The target was an ArsR/SmtB family transcription factor from Spirosoma sp. KNUC1025. Its site combined a helical surface, bearing both aromatic and charged side chains, with adjacent strands.

Target sequence: MTDLTIDRVAEVLEAMAHPMRVRILATLAGKHHMTLGTLEQQLEISFPVLSSHLAQLKDQNILTSEYQGNEVCYSLADASLQKVASLLRAKYC

Starting nanobody (VHH) sequence: EVQLVESGGGVVQPGGSLRLSCVASRITFPILVWAWYRQTPGNQRDWLATINSKGEAGYADSVKGRFTVSRDNAKNTVYLQMNSLRPEDTALYYCRDLATDYWGQGTLVTVSS

Predicted structure:
Amino acid sequence: MTDLTIDRVAEVLEAMAHPMRVRILATLAGKHHMTLGTLEQQLEISFPVLSSHLAQLKDQNILTSEYQGNEVCYSLADASLQKVASLLRAKYC
Amino acid sequence: EVQLVESGGGVVQPGGSLRLSCVASRITFPILVWAWYRQTPGNQRDWLATINSKGEAGYADSVKGRFTVSRDNAKNTVYLQMNSLRPEDTALYYCRDLATDYWGQGTLVTVSS
Repeated sequence: MTDLTIDRVAEVLEAMAHPMRVRILATLAGKHHMTLGTLEQQLEISFPVLSSHLAQLKDQNILTSEYQGNEVCYSLADASLQKVASLLRAKYC
Repeated sequence: EVQLVESGGGVVQPGGSLRLSCVASRITFPILVWAWYRQTPGNQRDWLATINSKGEAGYADSVKGRFTVSRDNAKNTVYLQMNSLRPEDTALYYCRDLATDYWGQGTLVTVSS
């Protein structure tokens, strides 16, 4: 691996390294997407607390979001991130 | 094409206040989740605040208690009220539609004595 690739991997891991962000990843693992409201309900967390974690994950391209009707939906950004999230959930959750 | 335009930046002394605005135009759908970010030279953009369509807001620890986000849906506008400003708040401030990748062009805030 190159030094740039190592640095990028470290950035992604650092963005994941928080209990709430791990819970978000595990909740999205194996799912096509979830609305913001469903995430709040499943995580039992209000928007003010959740929003910082969603923003951090989105800023590192770990999550994507899109409109679906009048709602915002979140998903893991690609199949590789889905595999990582699923492995973490299966191994440790 | 969607446009987000920030305004209200300027030069202010420490302890001062500024109110930033961001207006969305050429939209076909209201912005559901607004966010404010800031960026210093050589660094990534830092998240500051988010507000959803119900008016519920979240804040970064660095600005909690000093900054307040609000929105006016009739005007397609989000605001950032910045109080008790410090030199470390000097940055380019961006608004964003958090549900998409649309960004404003930024408004500069300089806090210096």

Every statement about binding came from a prediction of the interface, with structures and outcomes alike computed rather than measured. Numbering is sequential along each chain and follows no antibody scheme.

In the starting model, the binder's CDR1 and CDR3 met around target Y67, and CDR2 lay against target F47. Binder R96 formed a salt bridge with target D59. From the framework, binder Y37 hydrogen-bonded to the same aspartate, and binder W47 rested on target S52 and A55.

## Trial 1

N52T+R96I was predicted to impair binding severely relative to the starting design, which remained the running best. Binder N52 had contacted target F47, and isoleucine at 96 could not replace the arginine's salt bridge to target D59. That loss may have mattered, but the variant had no reliable pose to examine.

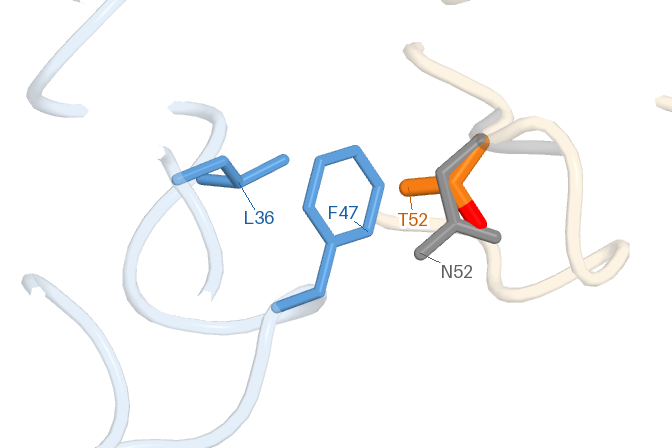
N52T overlaid on the earlier pose near target L36 and F47, with the old side chain gray, the new one orange and target residues blue. Only one of the repeated predictions is pictured each time, with dashes for its possible hydrogen bonds; the text counts only contacts that most of the models share.

## Trial 2

With I31M+G58S, the modelled interface deteriorated. Binder I31 had only grazed target Y67, and binder G58 had lain at the edge of target F47, P48 and S51. These faint contacts did not explain the result, and the variant's placement was uncertain.

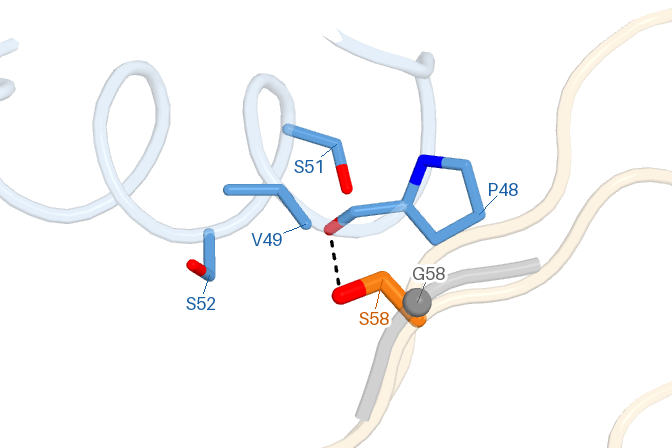
G58S beside target P48, V49, S51 and S52.

## Trial 3

The L32F+D97N variant was predicted to bind far worse. Both original residues had engaged target Y67 through packing and hydrogen bonding, and binder L32 had also touched target N70, E71 and V72. A bulkier ring in CDR1 or a neutral amide in CDR3 may have disturbed this arrangement, although no dependable pose emerged.

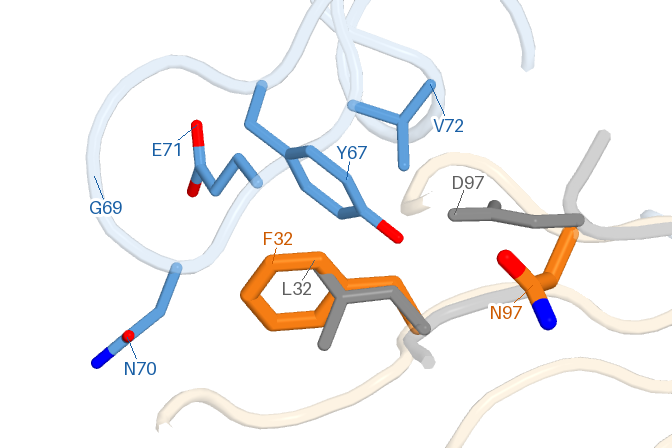
L32F+D97N overlaid on the earlier pose near target Y67, N70, E71 and V72.

## Trial 4

I31L+N52R was predicted to improve binding greatly and became the running best. In CDR2, binder R52 kept the asparagine's contact with target F47, reached target L36 and formed salt bridges with target E40 and E71. Arginine plausibly suited this spot because its long stem can lie against nonpolar groups while its charged tip meets carboxylates.

In CDR1, binder L31 packed against target N70 in place of a faint contact with Y67. The backbone hydrogen bond to target Y67 shifted from binder L32 to V33. The contributions of the two substitutions could not be separated.

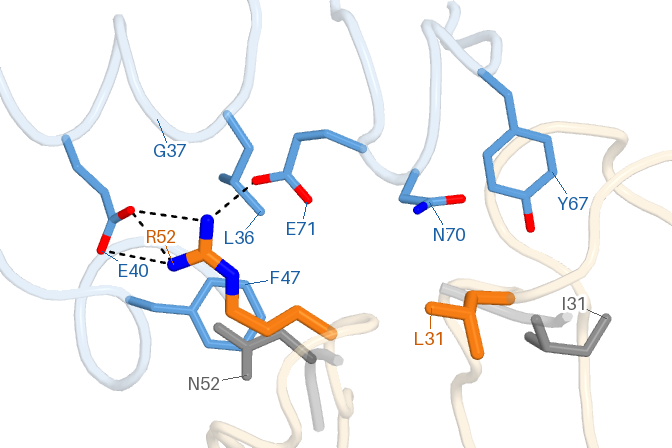
I31L+N52R among target L36, E40, F47, Y67, N70 and E71.

## Trial 5

R52Q+E56K made the modelled interface deteriorate sharply. Lysine removed the binder's negative charge near target E40, which might have helped, but neutral glutamine could not maintain the salt bridges from binder R52 to target E40 and E71. The new contacts could not be established with confidence.

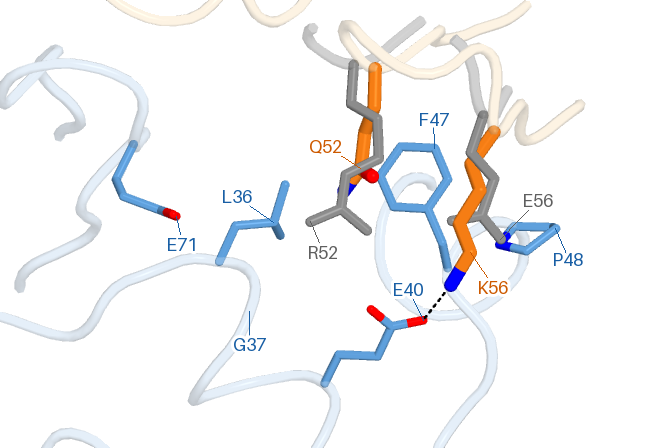
R52Q+E56K near target L36, E40, F47, P48 and E71.

## Trial 6

The CDR3 pair L98F+A99V was predicted to improve binding and was carried forward. Binder L98 had packed against target K58, whereas F98 also covered target L54 and A55 and added a backbone hydrogen bond to K58. Binder V99 extended the alanine's contacts with target E66 and Y67 to S65 and V72, with a backbone hydrogen bond to S65.

The larger nonpolar side chains probably filled the space between helix and strands more completely. CDR1 also adjusted, with binder L32 regaining target E71 and V72 while binder F29 and V33 lost their hold on target Y67.

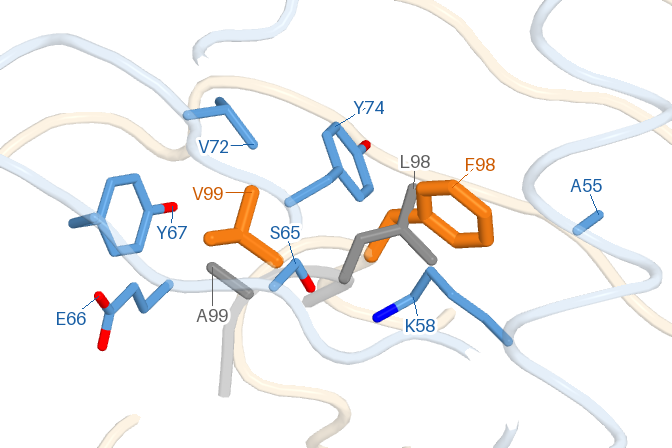
L98F+A99V against target A55, K58, S65, E66, Y67 and V72.

## Trial 7

With G58E+R96Y, the nanobody was predicted to bind much worse and could not be placed reliably. As in trial 1, the binder lost the arginine that paired with target D59. A charged side chain also replaced glycine close to target P48, so either substitution could have been responsible.

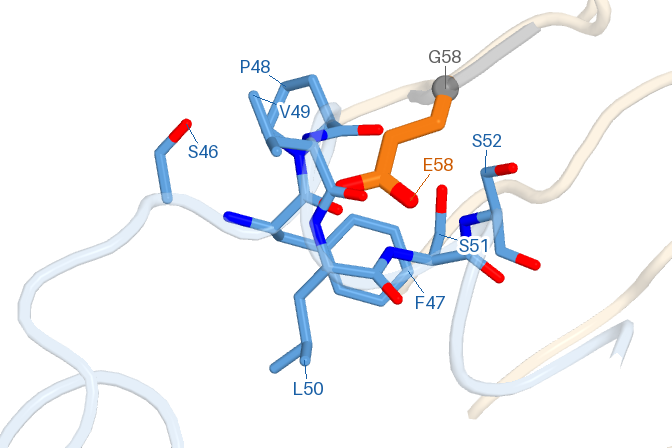
G58E overlaid on the earlier pose beside target S46 through S52.

## Trial 8

G58A+D101Q was predicted to impair binding strongly. Binder A58 gained packing against target P48, but binder Q101 made no stable contact where the aspartate had formed a salt bridge with target K58. Binder F98 also lost its backbone hydrogen bond to target S65. New hydrogen bonds from binder T50 to target S51 and from binder D97 to target Y67 apparently did not compensate.

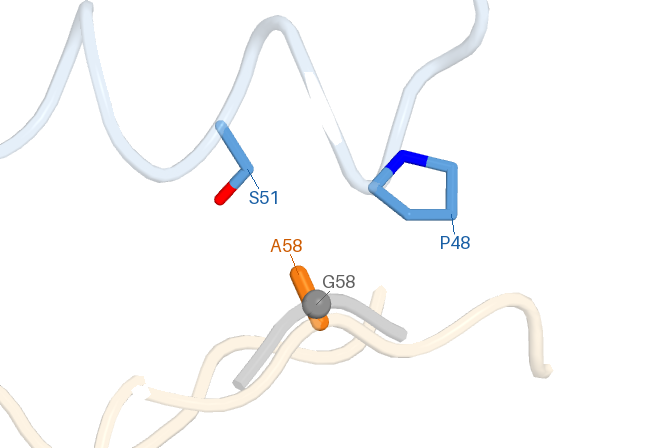
G58A next to target P48 and S51.

## Trial 9

After L32F+G58T, the modelled interface deteriorated markedly. Binder F32 retained the leucine's contacts with target Y67 and V72 but not E71. Binder T58 packed against target P48 and S51 and hydrogen-bonded to the serine. Meanwhile, binder W47, E56 and F98 lost interactions with target S51, F47 and S65, respectively, suggesting that added bulk had shifted the binder.

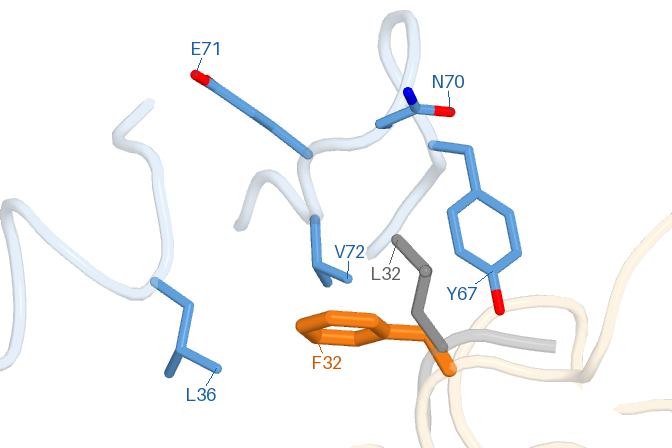
L32F near target L36, Y67, N70, E71 and V72.

## Trial 10

The L32A+D101W variant was predicted to bind far worse. Binder A32 still met target Y67 but no longer reached E71 or V72. Binder W101 lay against target K58 without the aspartate's charge pairing, and the backbone bond from binder F98 to target S65 was lost. Both reduced packing and the missing salt bridge were plausible causes.

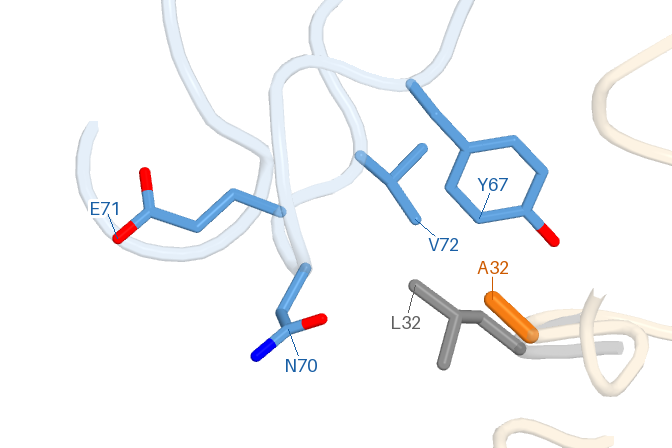
L32A beside target Y67, N70, E71 and V72.

## Trial 11

R52K+D97V was predicted to impair binding greatly, and it left the pose uncertain. Binder R52 had engaged target E40 and F47, while binder D97 had only brushed target Y67. Lysine preserved the charge but lacked arginine's flat guanidinium group. That difference may have mattered, though an effect of valine on CDR3 could not be excluded.

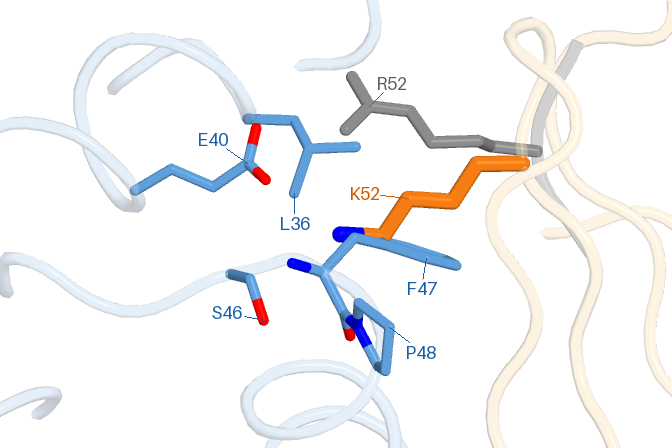
R52K overlaid on the earlier pose near target L36, E40 and F47.

## Trial 12

L31I+R52N, which reversed the substitutions of trial 4, was predicted to bind worse. Either residue at binder position 31 made only marginal contact with target Y67. Binder N52 still touched target F47 but gave up the salt bridge to target E40, which pointed to position 52 as the likelier cause.

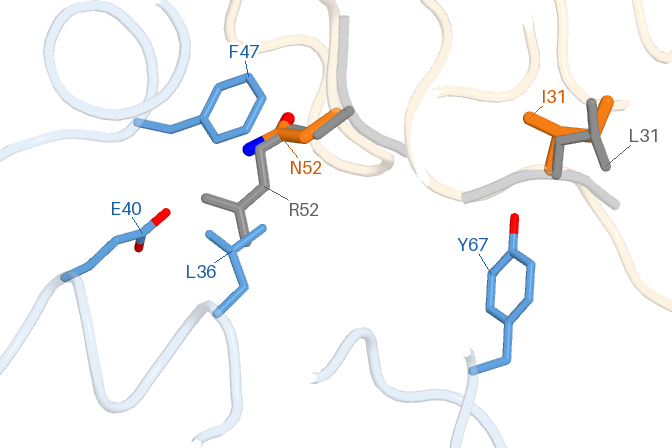
L31I+R52N with target L36, E40, F47 and Y67.

## Trial 13

With L32Q+V33I in CDR1, the modelled interface improved, and this variant replaced the trial 6 design as the running best. Binder I33 packed against target F47 and V72, which valine had scarcely reached. Binder Q32 kept the backbone hydrogen bond to target Y67 and the packing against Y67 and V72, but lost contact with E71. Isoleucine's extra carbon may have closed a nonpolar gap, although neither substitution was tested alone.

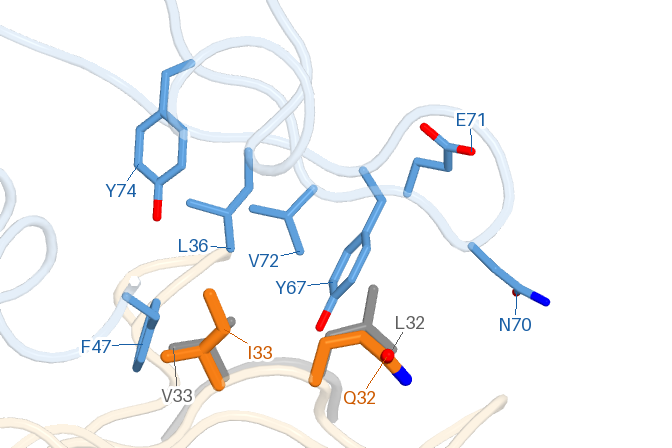
L32Q+V33I among target F47, Y67, N70, E71 and V72.

## Trial 14

E56Y+G58E was predicted to impair binding. Binder E56 had packed against target F47 and P48 despite lying near the like-charged target E40, whereas Y56 only skimmed P48. Binder E58 gained contact with target P48 and V49, and binder V99 lost its packing against target S65. Any relief of charge repulsion was apparently outweighed.

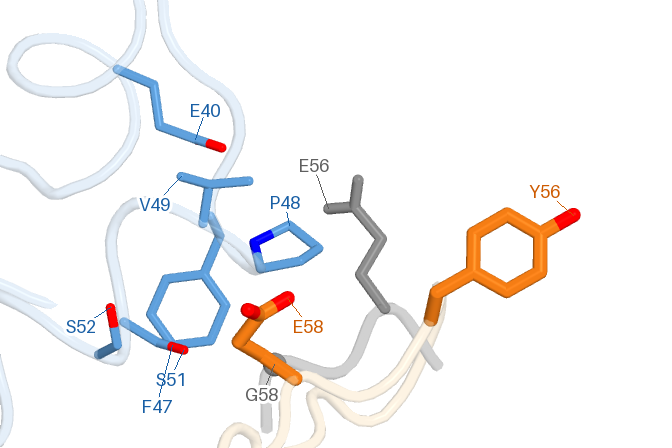
E56Y+G58E near target E40, F47, P48, V49 and S51.

## Trial 15

For I33K+R52E, the modelled interface deteriorated severely, and no trustworthy pose was obtained. Lysine brought a charge to the position that had contacted the nonpolar target residues F47 and V72. Glutamate reversed the charge facing target E40. Both changes were probably unfavorable.

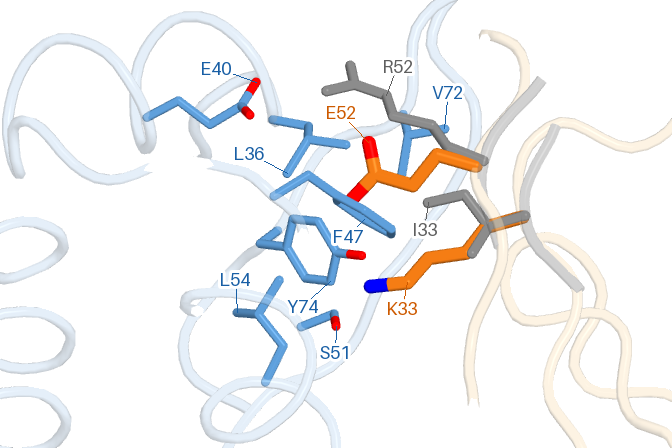
I33K+R52E overlaid on the earlier pose near target L36, E40, F47 and V72.

## Trial 16

The E56D+V99Y variant was predicted to bind much worse. Aspartate shortened the side chain that had reached target F47 and P48. Tyrosine may have been too large for the valine's place among target S65, E66, Y67 and V72, but the pose was too uncertain to confirm this.

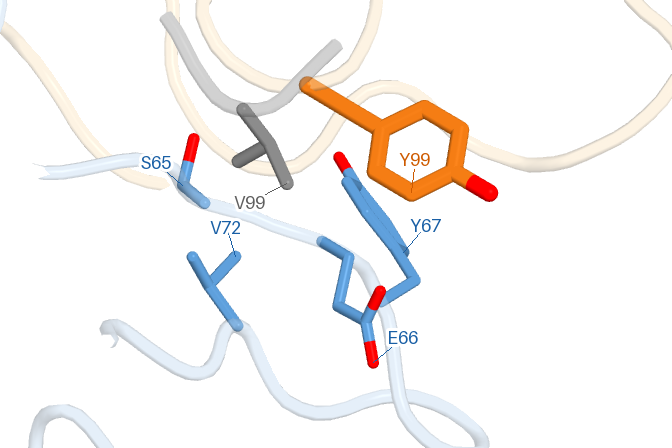
V99Y beside target S65, E66, Y67 and V72.

## Overall best design

The best design came from trial 13 and carried I31L+L32Q+V33I+N52R+L98F+A99V. It was predicted to bind far better than the starting nanobody, and its interface was modelled with confidence.

Final sequence: EVQLVESGGGVVQPGGSLRLSCVASRITFPLQIWAWYRQTPGNQRDWLATIRSKGEAGYADSVKGRFTVSRDNAKNTVYLQMNSLRPEDTALYYCRDFVTDYWGQGTLVTVSS

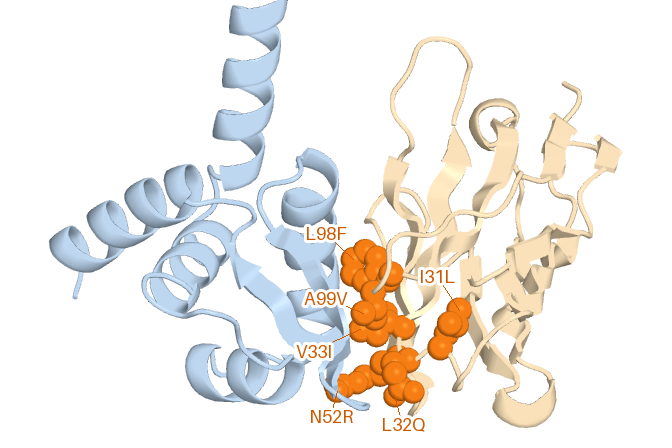
The final complex, with the target pale blue, the binder pale orange and the side chains that differ from the start as orange spheres.

## What the predictions favored

The predictions favored closely fitting nonpolar side chains across the target's helices and strands. Binder I33 spanned target F47 and V72, the aromatic binder F98 covered target L54, A55 and K58, and the compact binder V99 lay along target S65 to Y67. Backbone hydrogen bonds from binder positions 32, 98 and 99 accompanied this packing, and binder Y37, W47 and T50 supported the helical side.

They also favored complementary charges, with binder R52 facing target E40, binder R96 facing target D59, and binder D101 facing target K58. Once these residues were present, every variant that replaced one was predicted to bind worse.

Other changes to avoid, by the same predictions, were replacing glycine at binder position 58 or glutamate at 56, and introducing phenylalanine or alanine at 32, lysine at 33 or tyrosine at 99. Because substitutions were always tested in pairs, these preferences for individual positions remained inferences.